Mutating a minibinder against the ribonuclease P protein component

The target is the ribonuclease P protein component from Propionibacteriales: MLPASHRLSSAADFQLAVRRGRRAGGPLVVVHLVTPNVDKATSSFSDPGFTDPVRVGFVVSRAVGPAVTRNRVKRRLRHLMRERVASLPVGSLVVVRAMSGAAGATYRDLGEALDRCLGRVVSS

The starting design is a minibinder of 63 residues: SKEFYIEMRRELMAEIEEKPGASEAEKAEGEKNIEEIKNGDVEEDDMMAMIFNLRDKLDAANQ

Co-folded model of the target and the binder:
């Protein structure tokens, strides 16, 4: 569903997520969500983001661990998010940050944490 | 690309420094992060994490 290169690939997207994103998180992951109809000044309604796919970025820093661990965590989060992007508003930008707790978490724990965070940012 | 992250950190630090009650530790951390980015030993994910961590601190100060 998502292209293989779903890293945060645009400086503008990163800036938007930092400046405008709604945040929910815990010890395993933090999620930032920008929706085109709520988080933009143009809130009109036939234009930006209407036809765009959901964009997903991942941030896994050295706080998570060595490169092997970071690669594993990023890959697991990427796979988990493939299954969840359909639940997000069309044209959304979401950034998933792995926190230090992610290294020791099970795949199921990561999925449950993502579900809680996504539920909170979508409803707010 | 490094210049982009340095500029973003400076913009966020300016917002923090304008807030009443911003701690000297928060200001010092921001300056230290810029220095690490300039030295070139920081990967892109680490630069992004530094920016989000700073945004988190700014948001917490506003609550």
């Amino acid at each position: 569903m998502l292209p293989a290169s779903h890293r945060l690939s645009s400086a503008a997207d990163f800036q938007l997520a930092v400046r405008r994103g709604r945040r929910a998180g815990g010890p395993l992951v933090v999620v930032h969500l920008v929706t085109p109809n709520v988080d933009k000044a143009t809130s009109s309604f036939s234009d930006p983001g209407f036809t765009d796919p959901v964009r997903v970025g991942f941030v896994v820093s050295r706080a998570v661990g060595p490169a092997v661990t970071r690669n594993r965590v990023k890959r697991r989060l990427r796979h988990l998010m493939r299954e969840r992007v359909a639940s997000l508003p069309v044209g959304s930008l979401v950034v998933v940050r792995a926190m230090s707790g992610a290294a020791g978490a099970t795949y199921r724990d990561l999925g449950e944490a993502l579900d809680r965070c996504l539920g909170r940012v979508v409803s707010s | 690309s490094k210049e982009f992250y340095i500029e973003m950190r400076r913009e966020l630090m300016a917002e923090i420094e304008e807030k009443p009650g911003a701690s000297e530790a928060e200001k010092a951390e921001g300056e230290k992060n810029i220095e690490e980015i300039k030295n070139g030993d920081v990967e892109e994910d680490d630069m992004m994490a530094m920016i989000f961590n700073l945004r988190d601190k700014l948001d917490a100060a506003n609550q």

All structures and binding effects here are predicted by computation, and none has been measured.

The site is a hydrophobic patch, including the target's F14, V18, V59 and V95, with a basic rim formed by its R19, R23, R62, R70, K74 and R97. The binder covers the patch with F4, Y5 and M8 from helix 1 and M48, I51 and F52 from helix 3, and meets the rim mostly with acidic side chains. Each variant is made from, and compared with, the best design so far, called the parent. Mutations are always in the binder.

E43Q/D45W ranks far worse than the starting design. In the parent, E43 forms a salt bridge with the target's R70, while D45 pairs with target K74 and hydrogen bonds to the backbone of target V60. The variant removes both charges and puts a bulky indole in place of a short carboxylate. It cannot be placed reliably on the target, and either mutation could be responsible.

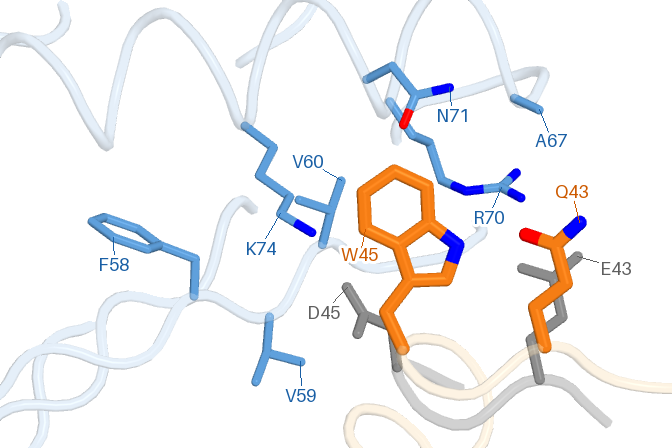
D45W and E43Q near target V60, R70 and K74, with old side chains gray, new ones orange and target residues blue. Throughout, dashed lines are the polar contacts of just the one model drawn; the description keeps to bonds found in a majority of the models.

With L12Y/F52Y, predicted binding is greatly reduced. The parent's L12 only grazes target V18 and R19, but F52 nestles among target F14, A17, V18, H32, V95 and R97. No dependable pose emerges for the variant. Burying a hydroxyl in that largely nonpolar pocket may be costly, though the larger residue at 12 could also interfere.

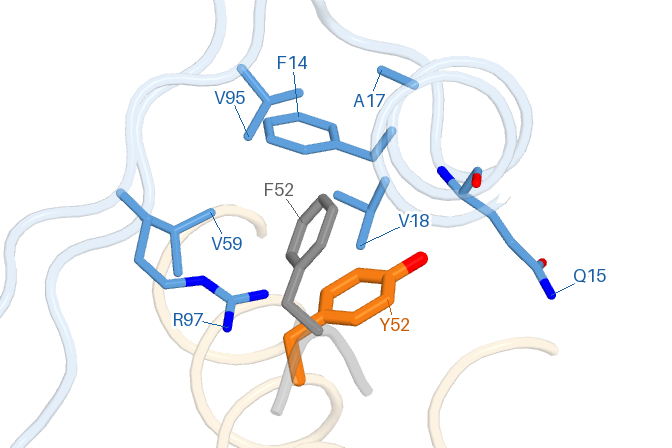
F52Y among target F14, V18, V95 and R97.

D46E/F52Q is strongly disfavored by the calculation. The parent's D46 lies against target S61 and R62 and hydrogen bonds to the backbone of the latter. Glutamate lengthens that side chain, while glutamine at 52 offers the pocket a polar amide in place of a ring. The binding mode becomes uncertain, plausibly for want of hydrophobic packing.

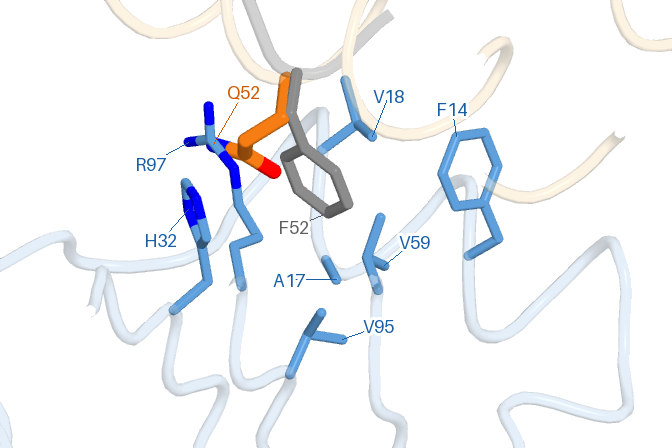
F52Q, laid onto the parent's pose, with target F14, V18, H32 and V95.

Computed binding drops sharply for F52M/D56K. The parent's D56 forms salt bridges with target R23 and R97, so lysine would bring a positive charge up against arginines. Methionine keeps position 52 hydrophobic but lacks a flat, rigid ring. Both changes could hurt, and there is no trustworthy pose to tell them apart.

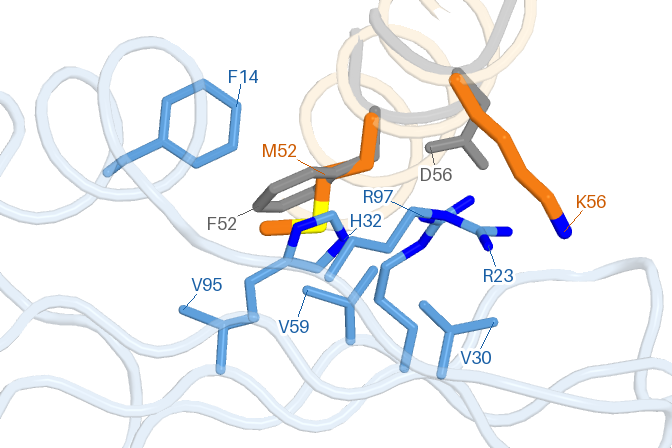
F52M and D56K, laid onto the parent's pose, with target F14, R23, H32 and R97.

E11L/F52G greatly diminishes predicted binding. Leucine cannot keep the salt bridge from E11 to target R19, and glycine leaves nothing to fill the pocket, besides being a poor helix former. The variant finds no convincing position on the target.

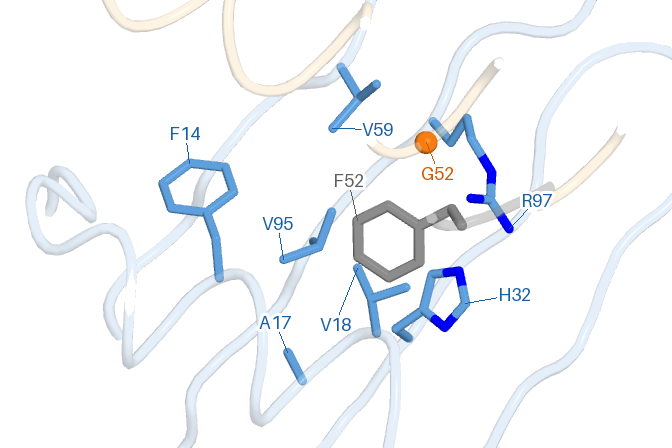
F52G with target F14, V18, H32 and V95.

E15R/E43I ranks about the same as the parent, which is kept. The salt bridge from E15 to target R19 goes, and the new arginine finds no lasting partner. I43 gives up the bridge to target R70 and merely brushes that region, and binder D46 loses its packing against target S61. These rim salt bridges appear dispensable.

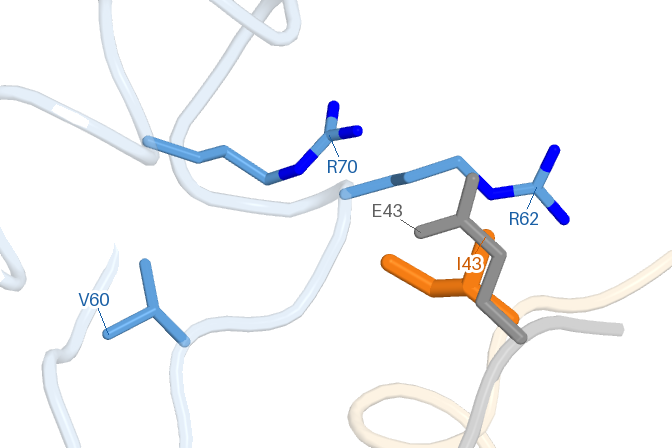
E43I beside target V60, R62 and R70.

For F4E/I51A, computed binding goes down. The parent's F4 rests on target A11, F14 and Q15, and I51 on target F14 and V18. In the variant, E4 keeps target A11 and makes a backbone hydrogen bond with target Q15, while A51 reaches only target V18. Both positions have let go of the target's F14, a likely reason for the decline, though their shares cannot be separated.

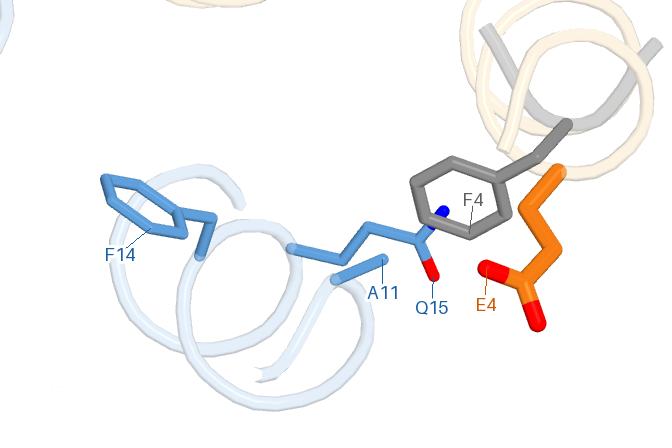
F4E beside target A11, F14 and Q15.

D46M/F52Q ranks far worse. Methionine removes the carboxylate that sits by the backbone of target R62, and glutamine again takes the ring out of the pocket, leaving the complex poorly defined. F52Q has now fared badly with two different partners, which casts suspicion on it, although both partners alter position 46.

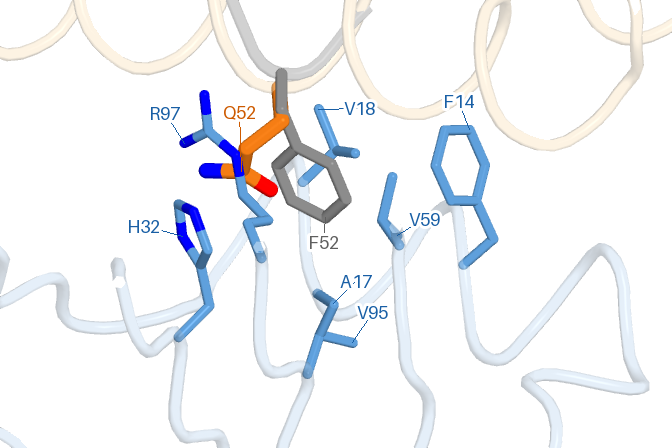
F52Q, laid onto the parent's pose, with target F14, A17, V59 and R97.

Predicted binding is reduced with Y5W/D46M. The parent's Y5 leans on target F14, where tryptophan would need more room, and methionine at 46 cannot reproduce the aspartate's hydrogen bond to target R62. The variant's placement is too uncertain to show which matters.

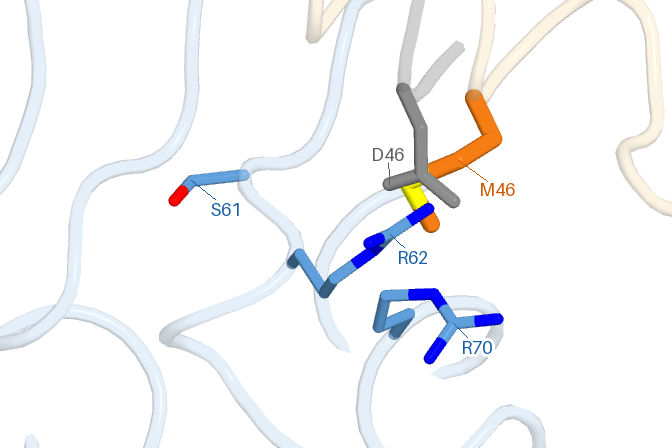
D46M beside target S61, R62 and R70.

N33Q/R55Q ranks better and becomes the parent. Position 33, on helix 2, has no steady contact with the target before or after. R55 packs against target V18 but holds its positive charge close to target R19. Q55 keeps the former contact and now both touches and hydrogen bonds to that arginine. Binder M8 and L12 also settle against target R19, while E11 loses its salt bridge to it, and the packing of F52 with target A17 and of D56 with target R23 lapses. Exchanging a repulsion for a hydrogen bond is the likeliest explanation, though R55Q is not tested alone.

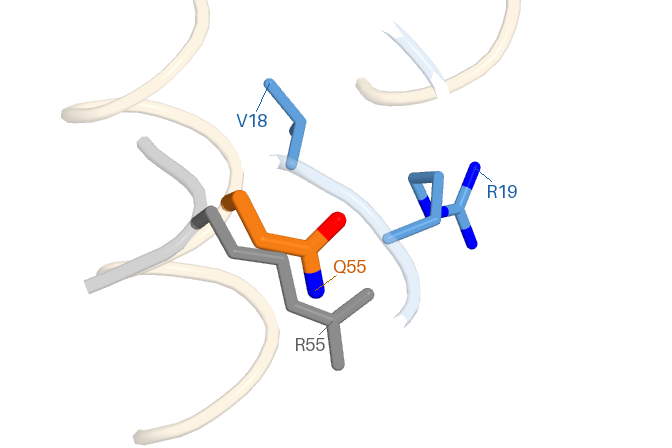
R55Q beside target V18 and R19.

E43Q/D46E leaves predicted binding essentially unchanged and is not carried forward. Q43 drops the salt bridge to target R70. E46 keeps the packing and backbone hydrogen bond with target R62, but not the salt bridge that D46 makes to it in this parent. Binder A49 takes over the contact with target S61, and D45 eases off target V59 and V60. Since this pair is tolerated, D45W and F52Q look like the main liabilities in the earlier variants containing E43Q or D46E.

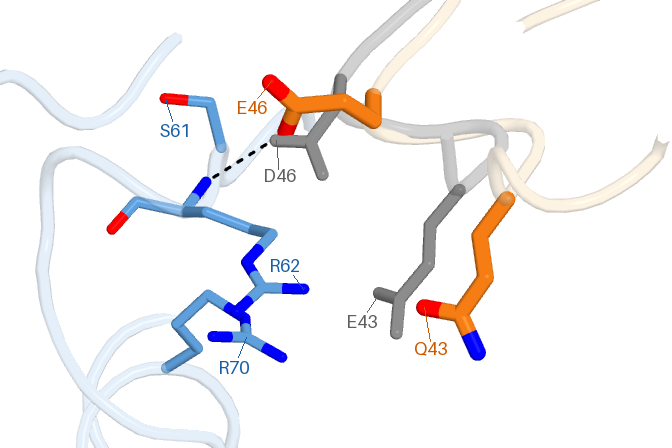
D46E and E43Q near target S61, R62 and R70.

K38E makes no appreciable difference to the ranking, and the parent stays. Neither side chain at this helix 2 position engages the target, so adding negative charge away from the basic rim seems to offer little.

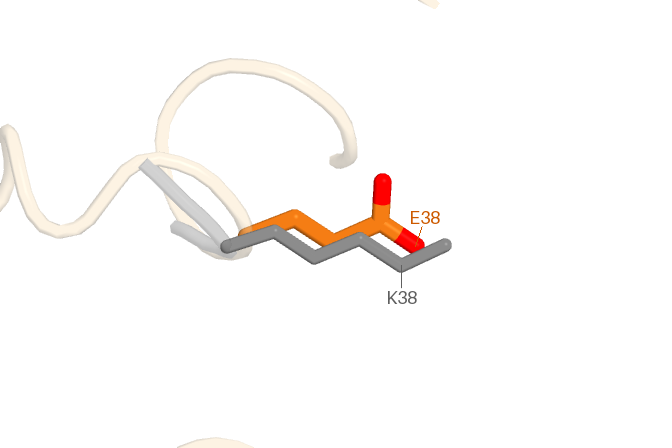
K38E, with no target residue close enough to be drawn.

The calculation disfavors F4L/F52W. L4 touches target A11 and Q15 but loses the parent's contact with target F14. W52 keeps the phenylalanine's pocket contacts, adds target A17 and V59, and hydrogen bonds to target H32. Meanwhile binder M8 and L12 come away from target R19, and E11 regains its salt bridge there. A fuller pocket does not guarantee a better design: the indole may shift the binder, or the loss of the ring at 4 may outweigh any gain.

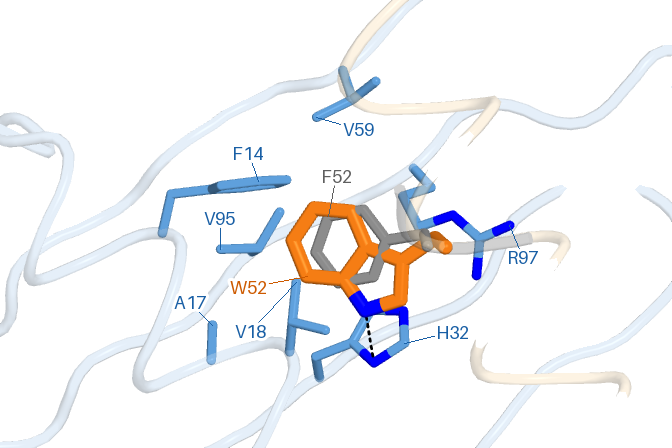
F52W among target F14, A17, H32 and V59.

With D45A, computed binding holds roughly level, and the parent is retained. Alanine gives up the salt bridge to target K74 and the hydrogen bond to the backbone of target V60, and only skims target V59, V60 and S61. Binder F52 picks up target A17 and V59. The aspartate's polar contacts thus seem optional, which suggests that the trouble with tryptophan at 45 is its bulk.

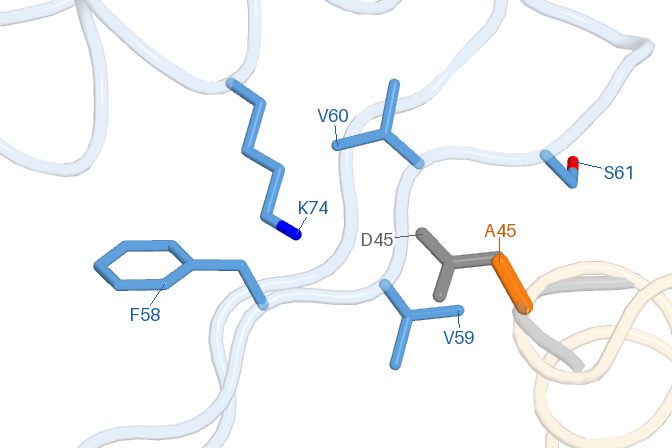
D45A beside target V59, V60, S61 and K74.

I51L/F52V ranks far below the parent. Leucine reshapes the side chain lying on target F14 and V18, and valine at 52 is probably too short to reach target H32, V95 and R97 as the ring does. No reliable complex is predicted, as with the other variants lacking an aromatic residue at 52.

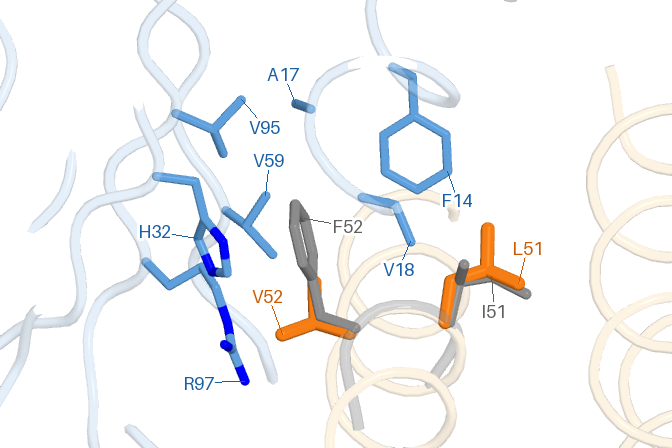
F52V and I51L, laid onto the parent's pose, with target F14, V18, H32 and V95.

P20V is predicted to boost binding and is carried forward. Neither proline nor valine at this helix 1 position is in steady contact with the target, and the only new interface contact is binder D56 packing against target R23 again. The contacts do not really explain the gain; removing the proline may help the binder's own fold.

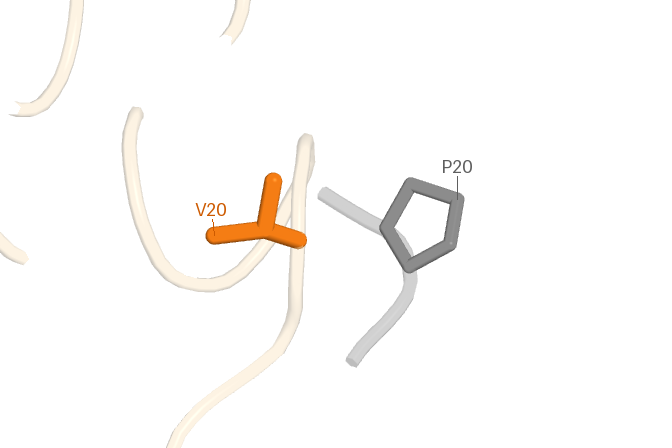
P20V, with the old binder laid onto the new pose and no target residue close enough to be drawn.

Computed binding goes up with R9M/I51V, which becomes the parent. Position 9 stays clear of the target either way, and binder D56 loses its packing against target R23. V51, though smaller than isoleucine, still reaches target F14 and V18, where alanine reached only the latter. The contacts offer no clear cause. Valine may fit more comfortably, or losing a positive charge may suit this basic target.

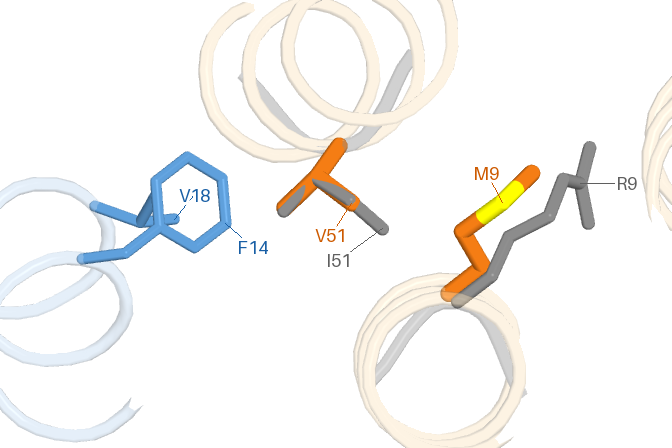
I51V and R9M, shown with target F14 and V18.

M48F is strongly disfavored by the calculation. Phenylalanine touches target F14 and V59 just as methionine does, but binder F52 loses the contact it has with target V59 in this parent. As a lone mutation, M48F accounts for the whole drop. A flexible methionine probably moulds itself to a space where a rigid ring crowds the neighbouring F52.

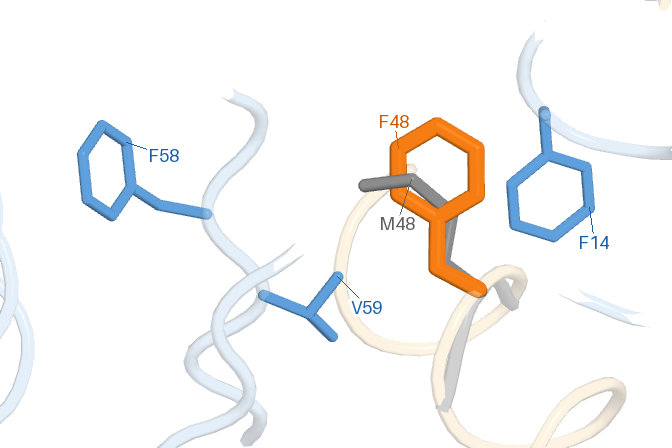
M48F beside target F14, F58 and V59.

The best design overall carries R9M/P20V/N33Q/I51V/R55Q, ranks far better than the start, and has a confidently predicted interface. Its sequence is: SKEFYIEMMRELMAEIEEKVGASEAEKAEGEKQIEEIKNGDVEEDDMMAMVFNLQDKLDAANQ

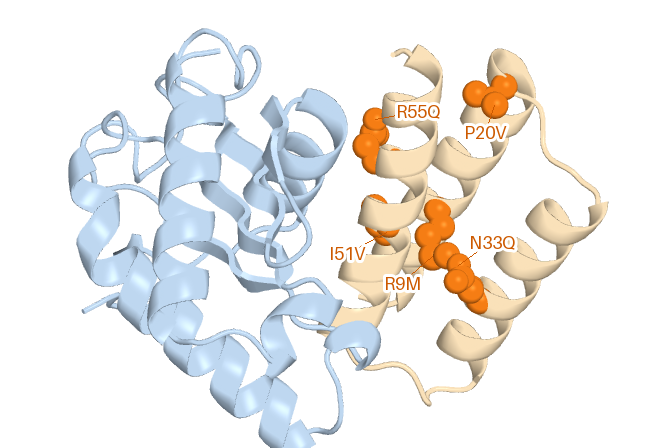
The whole final complex, with the target pale blue, the binder pale orange and side chains that differ from the start as orange spheres.

The predictions favor a binder that fits a hydrophobic face closely around the target's F14, V18 and V59. At its centre are phenylalanine at 52 and methionine at 48. Every variant that replaces F52 ranks worse, usually far worse, although each also carries a second mutation. Binder F4, Y5 and M8 complete the cover of target F14, together with valine or isoleucine at 51, and the variants that pull position 4 or 51 off that ring are disfavored.

At the rim, the predictions favor a neutral hydrogen bonding residue such as glutamine at 55, next to target R19. The best design also keeps N53 against target R97 and D56 between target R23 and R97. The salt bridges from binder positions 15, 43 and 45 appear negotiable, and 46 accepts either acid, whereas both variants with methionine there rank worse. The things to avoid are positive charge at 55 or 56 facing the target's arginines, bulky rings at 45 or 48, and a smaller, larger or more polar residue in place of F52.